Q: The target is MCTS1 from Hepatospora eriocheir: MKNLFKNVEIKQSNKMSKKDIKQLNKLNYVCLDLKLSYTQVTLKNRVKIIKNNEGKALYFEYFNKVYPTVENFDRKLHKTVLLDEGALGPLNRGADVMIPGIIKYKDKIEEFEKDEIVGIEIETVGIFAVGKTLFSLKEMINKNSGVGIEVYNLKSDKI

The starting design is a 74-residue minibinder: GEEEEKEELRKYLENELDWYEFYEKDPAFYLAWRRKVRGLPPKEGTEEELEAEGRKYIEEDRKELEEKLAKLDQ

Predicted complex (target, then binder):
């Protein structure tokens, strides 16, 4: 269940310390500027959102893993999967991505590992969602069925 | 507990059912995938024949999944 941002309810909001910013920057896909201020917003569902001083949500933390938001997604830092437009309806209803949809275009995407952050691209839309792989691409090809990606953030979410 | 496992199964089945909207857009792909999962060789036929058979299986499989969901609530 991935409706992390369907009903955003803030529990608390805190300015991030320089120590916190440095800790996040240890991740090789996070590059926060130590000269700038950032806010950590903790939701009632315990998801944490990292926002810049303009209110833009850059990252979120869920079960001790940090993800870029769709708005802050960078193809140079993370891999993507490609889906048909038929995925829009299911994704907007909060469905996870099924393996057949992913492997349909396996020849157009890079290899990825289990538990990897991925962008979900829909051909006419661009990056529509961000999630985590449950299997490597090789494992997905062998399994052929079941859920392949847990989806956490949609382009349509209002963070 | 047992109720939490039942609820997780329901969510999984609903997620699977939702994805039939995706499969309906390419019935020939669905047929090929379905056969591969079952260890069957690719089926030969015209595009129209493969699509028609794919649509038939989509309808049958969707109905079976709906029946599983209904039984889960009994």
């Amino acid at each position: 269940m991935k409706n992390l941002f369907k009903n955003v309810e803030i529990k608390q909001s805190n300015k991030m310390s320089k120590k916190d910013i440095k800790q996040l920057n240890k991740l090789n896909y996070v590059c926060l500027d130590l000269k700038l201020s950032y806010t950590q917003v903790t939701l009632k569902n315990r998801v944490k959102i990292i926002k810049n001083n303009e209110g833009k949500a850059l990252y979120f933390e869920y079960f001790n893993k940090v993800y870029p938001t769709v708005e802050n997604f960078d193809r140079k830092l993370h891999k993507t999967v490609l889906l048909d437009e038929g995925a829009l309806g299911p994704l907007n209803r909060g469905a996870d991505v099924m393996i057949p949809g992913i492997i349909k275009y396996k020849d157009k995407i890079e290899e990825f590992e289990k538990d990897e952050i991925v962008g979900i691209e829909i051909e006419t839309v661009g990056i529509f969602a961000v999630g985590k792989t449950l299997f490597s691409l090789k494992e997905m090809i062998n399994k052929n069925s079941g859920v392949g990606i847990e989806v956490y953030n949609l382009k349509s979410d209002k963070i | 507990g047992e109720e939490e496992e039942k609820e997780e199964l329901r969510k999984y089945l609903e997620n699977e059912l939702d994805w039939y909207e995706f499969y309906e857009k390419d019935p020939a792909f669905y047929l090929a995938w379905r056969r591969k999962v079952r260890g069957l060789p690719p089926k030969e036929g015209t595009e129209e024949e493969l699509e028609a058979e794919g649509r038939k299986y989509i309808e049958e499989d969707r109905k079976e999944l709906e029946e599983k969901l209904a039984k889960l609530d009994q």

Where do they meet?

A: The binder's first helix lies along target A87, P90, R93 and A95 through M98, a largely nonpolar patch with charges at its edges. The following loop and second helix reach target P100, K104 and N144. All structures and binding effects here are computed predictions, with no experimental measurement behind them.

Q: What does F to Q at binder position 29 do?

A: It is predicted to impair binding severely. F29, in the second helix, rests against target P100 and K104, and with glutamine no reliable complex emerges. A polar amide probably replaces that ring poorly.

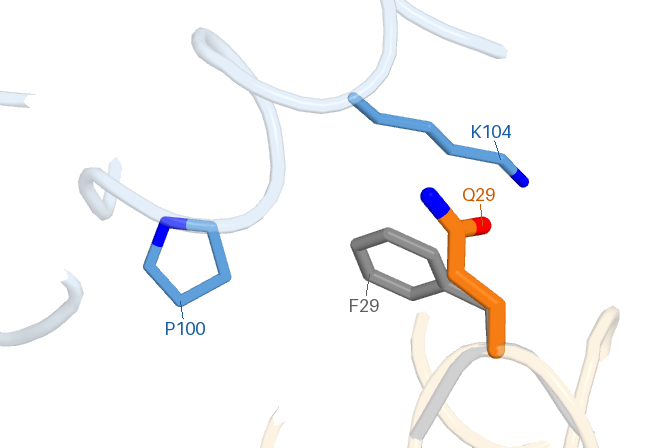
F to Q at position 29 near target P100 and K104, with the old side chain gray, the new orange and target residues blue. The close-ups each come from a single predicted structure, whose polar contacts are dashed; the discussion ignores those that don't recur across predictions.

Q: And F to W at position 22?

A: Predicted binding is essentially unchanged, so F22 stays. Both rings reach from the first helix to target D84, G86, A87 and G101. Tryptophan also touches target K104, without evident benefit.

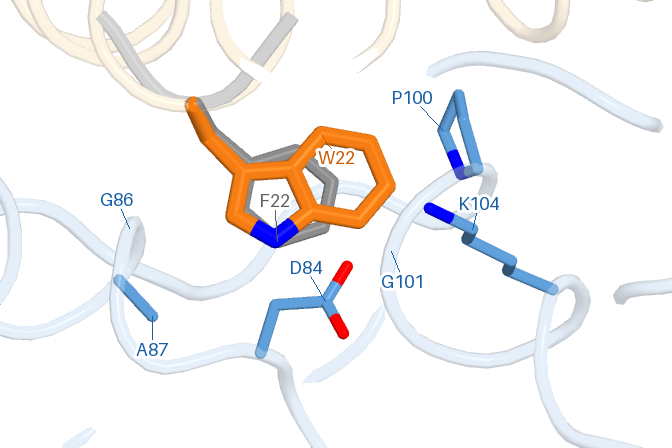
F to W at position 22, with target D84, G86, A87, G101 and K104.

Q: What about D to N at position 26, in the loop?

A: This design is predicted to bind more weakly. A salt bridge to target K104 becomes hydrogen bonds to target D84 and K104, while binder F22, Y23 and K36 each lose a contact. The charge may help seat the flanking helices.

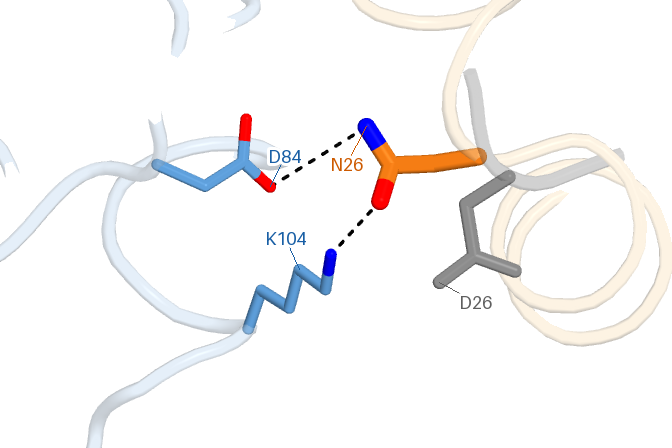
D to N at position 26, with target D84 and K104.

Q: N to K at position 15?

A: That is predicted to diminish binding sharply. N15, in the first helix, lies against target A95 and D96 and hydrogen-bonds to the latter's backbone. Lysine leaves the binder without a dependable placement, perhaps because its charge fits poorly there.

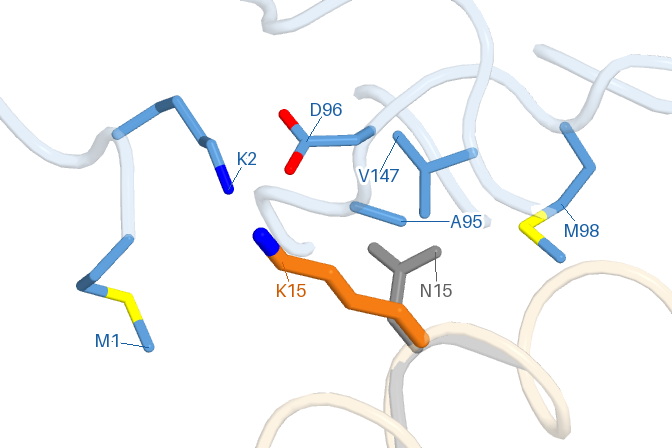
N to K at position 15, near target A95, D96 and M98.

Q: And N to M at the same position?

A: The design is predicted to bind much more tightly and becomes the running best. Methionine gives up the hydrogen bond but still meets target A95 and D96, where a flexible nonpolar chain may fit better. Binder D18 gains packing against target R93, and binder W19 trades target A87 and P90 for G101.

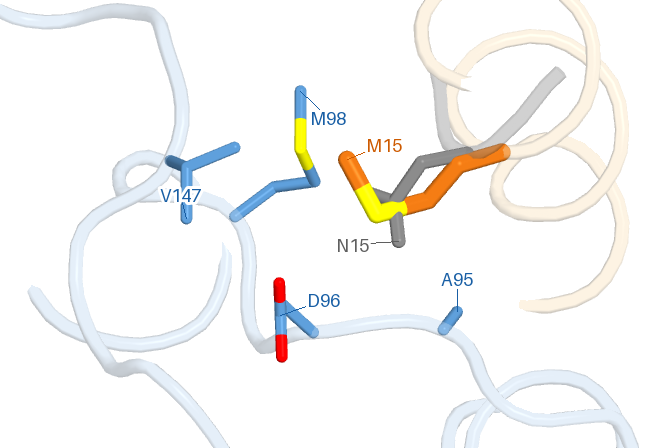
N to M at position 15, near target A95, D96 and M98.

Q: What of D to K at position 18 with F to A at position 29?

A: Together they are predicted to impair binding greatly, and no trustworthy arrangement appears. Lysine puts a like charge where D18 paired with target R93, and alanine removes the ring against target P100 and K104. Either could be responsible.

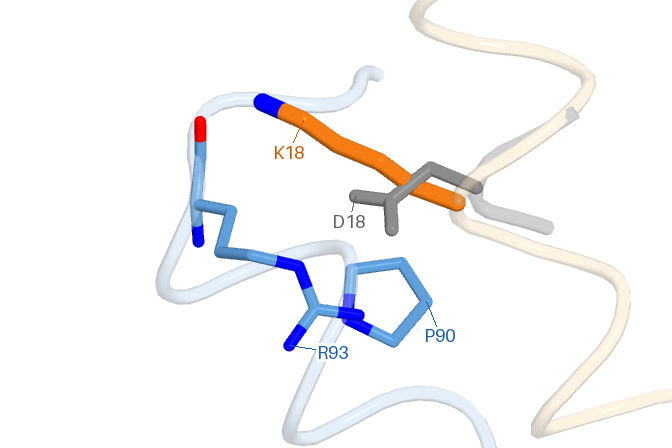
D to K at position 18, with target P90 and R93.

Q: K to R at position 11, D to W at position 18 and K to S at position 36?

A: This combination is predicted to bind far more weakly. Beforehand, K11 has no lasting contact, D18 pairs with target R93, and K36 touches target N144. The new complex is too uncertain to single out a cause.

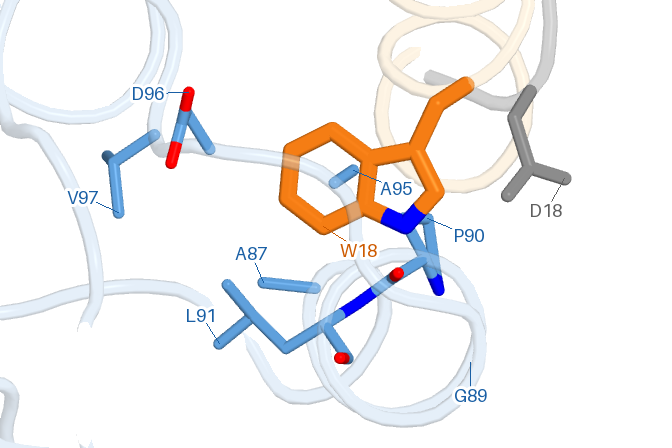
D to W at position 18, near target P90, A95 and V97.

Q: Suppose the same substitutions at 11 and 18 come with K to G at position 25?

A: That set is predicted to boost binding, and all three carry forward. W18 spreads across target M1, P90, R93 and A95, plausibly repaying the lost salt bridge, and binder W19 regains target A87 and P90. R11 stays out of contact, and position 25 lets go of target G86. Tryptophan is evidently acceptable here, though no substitution earns the credit alone.

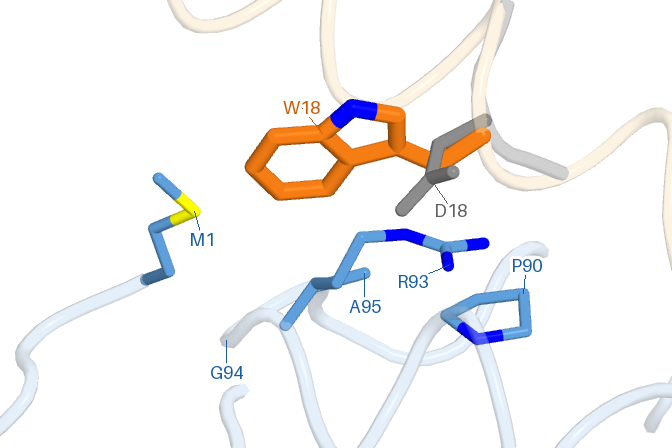
D to W at position 18, with target M1, P90, R93 and A95.

Q: How about E to I at position 14 with K to S at position 36?

A: The pair is predicted to improve binding and joins the running best. S36 hydrogen-bonds to target N144, which lysine simply leaned on, while I14 makes no persistent contact. Either may contribute. S36 also appears in the much weaker predicted triple above, so context seems to matter.

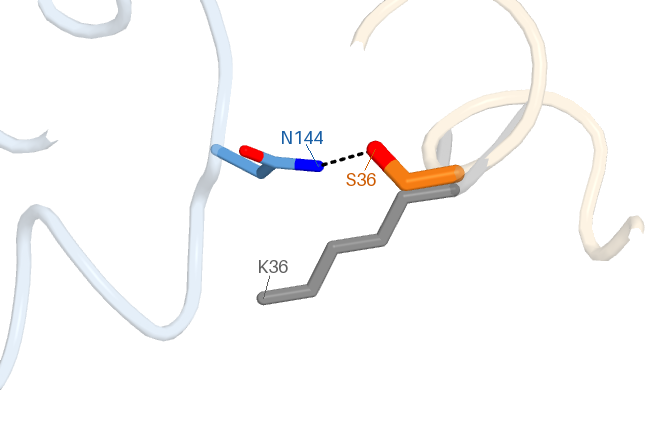
K to S at position 36, with target N144.

Q: D to G at position 26?

A: Glycine is predicted to diminish binding drastically, leaving no settled pose. D26 bridges to target K104, despite sitting near the like-charged target D84. Losing that bridge and loosening the loop may both be costly.

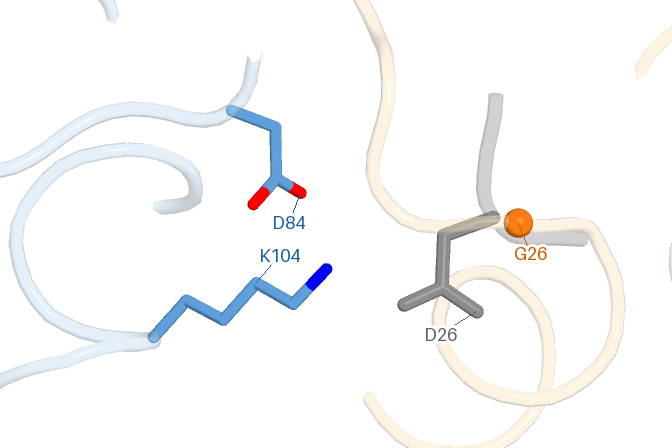
D to G at position 26, with target D84 and K104.

Q: W to P at position 18?

A: Much weaker binding is predicted, with no credible docking. The large ring covering target P90, R93, G94 and A95 is gone, and proline probably also distorts the first helix.

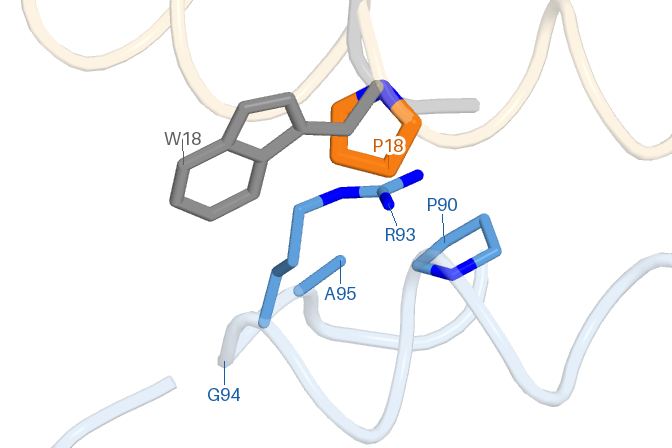
W to P at position 18, with target P90, R93, G94 and A95.

Q: What about M to N at position 15, S to E at position 36 and K to A at position 56?

A: Predicted binding holds about level, so the running best stands. N15 recovers its hydrogen bond to target D96, and binder E16 picks up target M98, but E36 only grazes target N144. Position 56, in the third helix, makes no sustained contact. The effects may cancel, or methionine may matter less in this background.

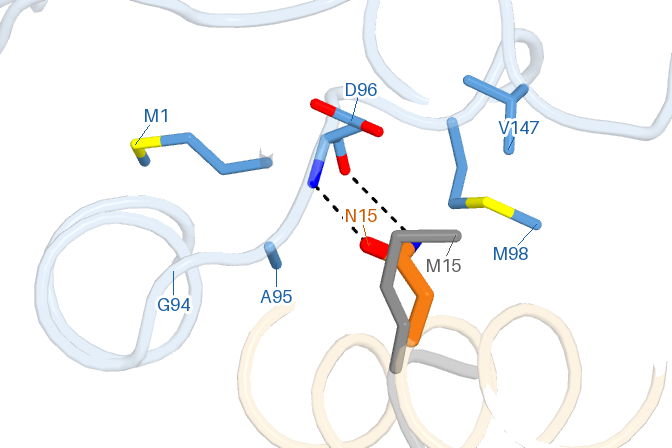
M to N at position 15, near target A95, D96 and M98.

Q: E to A at position 21?

A: This is predicted to impair binding heavily. E21, in the first helix, lies over target P90 and forms a salt bridge with target R93. Alanine keeps neither contact, suggesting that reach, charge or both matter.

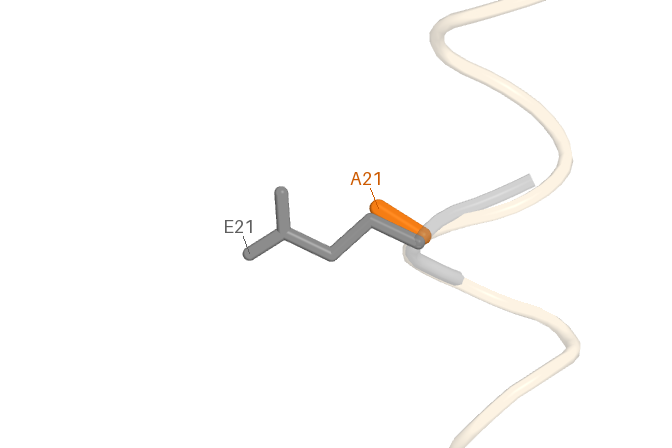
E to A at position 21 of the binder.

Q: F to Y at position 29 with S to Y at position 36?

A: The design is predicted to bind much more weakly, and its placement is uncertain. One substitution adds a hydroxyl to the ring against target P100 and K104; the other puts bulk where serine bonded to target N144. Crowding at either spot is plausible.

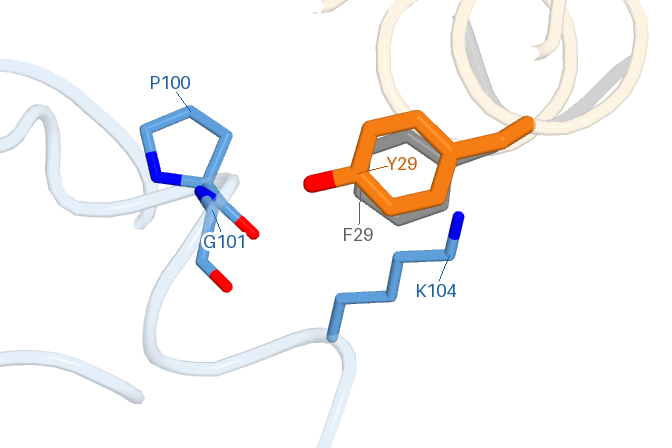
F to Y at position 29, near target P100, G101 and K104.

Q: Y to W at position 12, M to L at position 15 and S to T at position 36?

A: These are predicted to diminish binding greatly, yielding no convincing complex. The old residues meet target V147, A95 with D96, and N144, respectively. Each replacement keeps similar chemistry but adds bulk or branching, so shape may be the trouble.

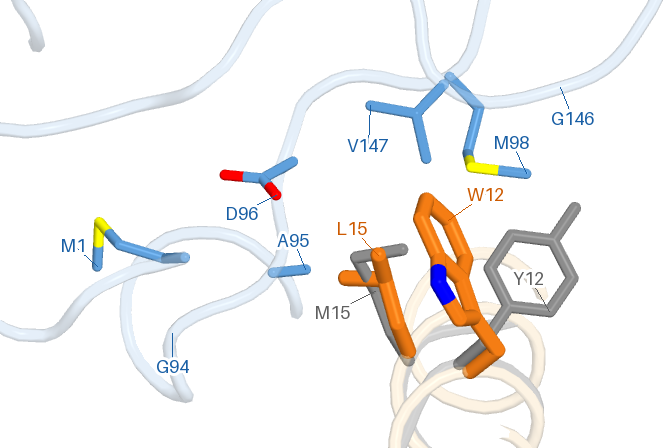
M to L at position 15 and Y to W at position 12, near target A95, D96 and V147.

Q: Y to E at position 12, E to P at position 21 and F to Y at position 22?

A: Binding is predicted to be far weaker, with no well-defined pose. The ring against target V147 and the charge facing target R93 both go, proline enters a helix, and the ring beside target G86 gains a hydroxyl. Their shares cannot be separated.

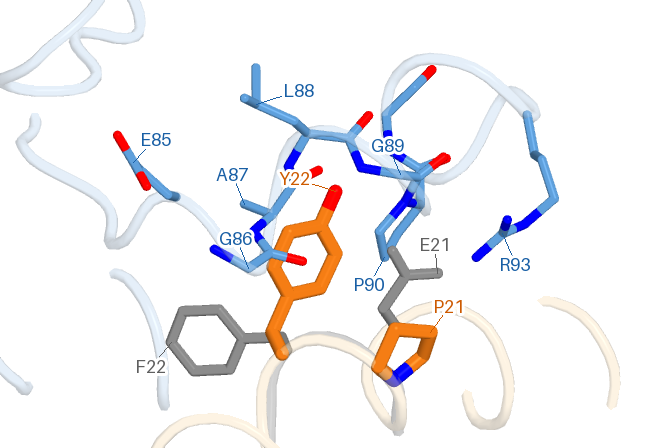
F to Y at position 22 and E to P at position 21, near target G86, P90 and R93.

Q: And E to S at position 21 alone?

A: Serine is predicted to impair binding severely, and the binder finds no reliable position. As with alanine, the likely cost is the hold on target P90 and R93, which a short polar group seems unable to supply.

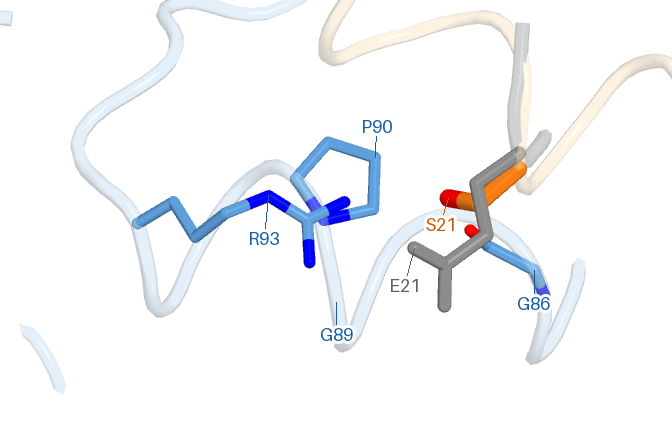
E to S at position 21, near target P90 and R93.

Q: L to E at position 9, Y to S at position 12 and S to K at position 36?

A: This design is predicted to bind more weakly. S12 no longer holds target V147, K36 merely brushes target N144 in place of a hydrogen bond, and binder W19 loses target A87. Position 9 has no stable contact either way. Several losses may add up.

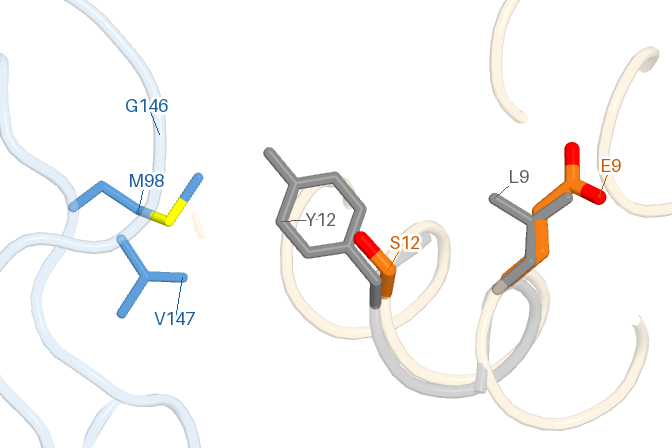
Y to S at position 12 and L to E at position 9, with target M98, G146 and V147.

Q: Y to R at position 12, M to G at position 15 and E to A at position 21?

A: The trio is predicted to diminish binding steeply, leaving the complex unresolved. It replaces side chains that meet target V147, A95, D96, P90 and R93. Alanine at 21 has a large predicted cost alone and may suffice to explain this.

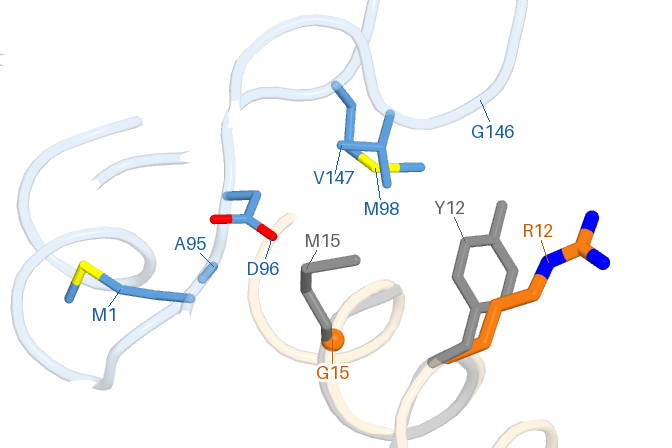
M to G at position 15 and Y to R at position 12, near target A95, D96 and V147.

Q: Which design is best overall?

A: The one carrying R11, I14, M15, W18, G25 and S36: GEEEEKEELRRYLIMELWWYEFYEGDPAFYLAWRRSVRGLPPKEGTEEELEAEGRKYIEEDRKELEEKLAKLDQ

It is predicted to bind far more tightly than the start, with a confidently modelled interface.

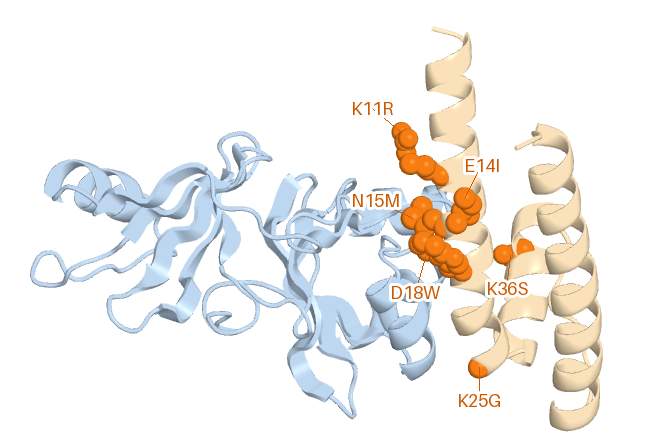
The whole final complex, with the target pale blue, the binder pale orange and side chains that differ from the start as orange spheres.

Q: So what does this target want from a binder?

A: The predictions favor a nonpolar, mostly aromatic face with two acidic anchors: binder E21 for target R93 and binder D26 for target K104. Single substitutions support both, along with F29 against target P100 and M15 against target A95 and D96, although asparagine at 15 serves in one combination. Position 22 accepts phenylalanine or tryptophan.

Binder Y12 on target V147, W18 over target P90 and R93, and a small polar S36 at target N144 are favored only through grouped substitutions. Binder W19 and W33 also line the interface but are never varied.

The predictions argue against removing either anchor's charge, placing lysine at 15 or losing the ring at 29. Proline in the first helix and larger side chains at 36 also look unpromising, though the evidence at 36 is less direct.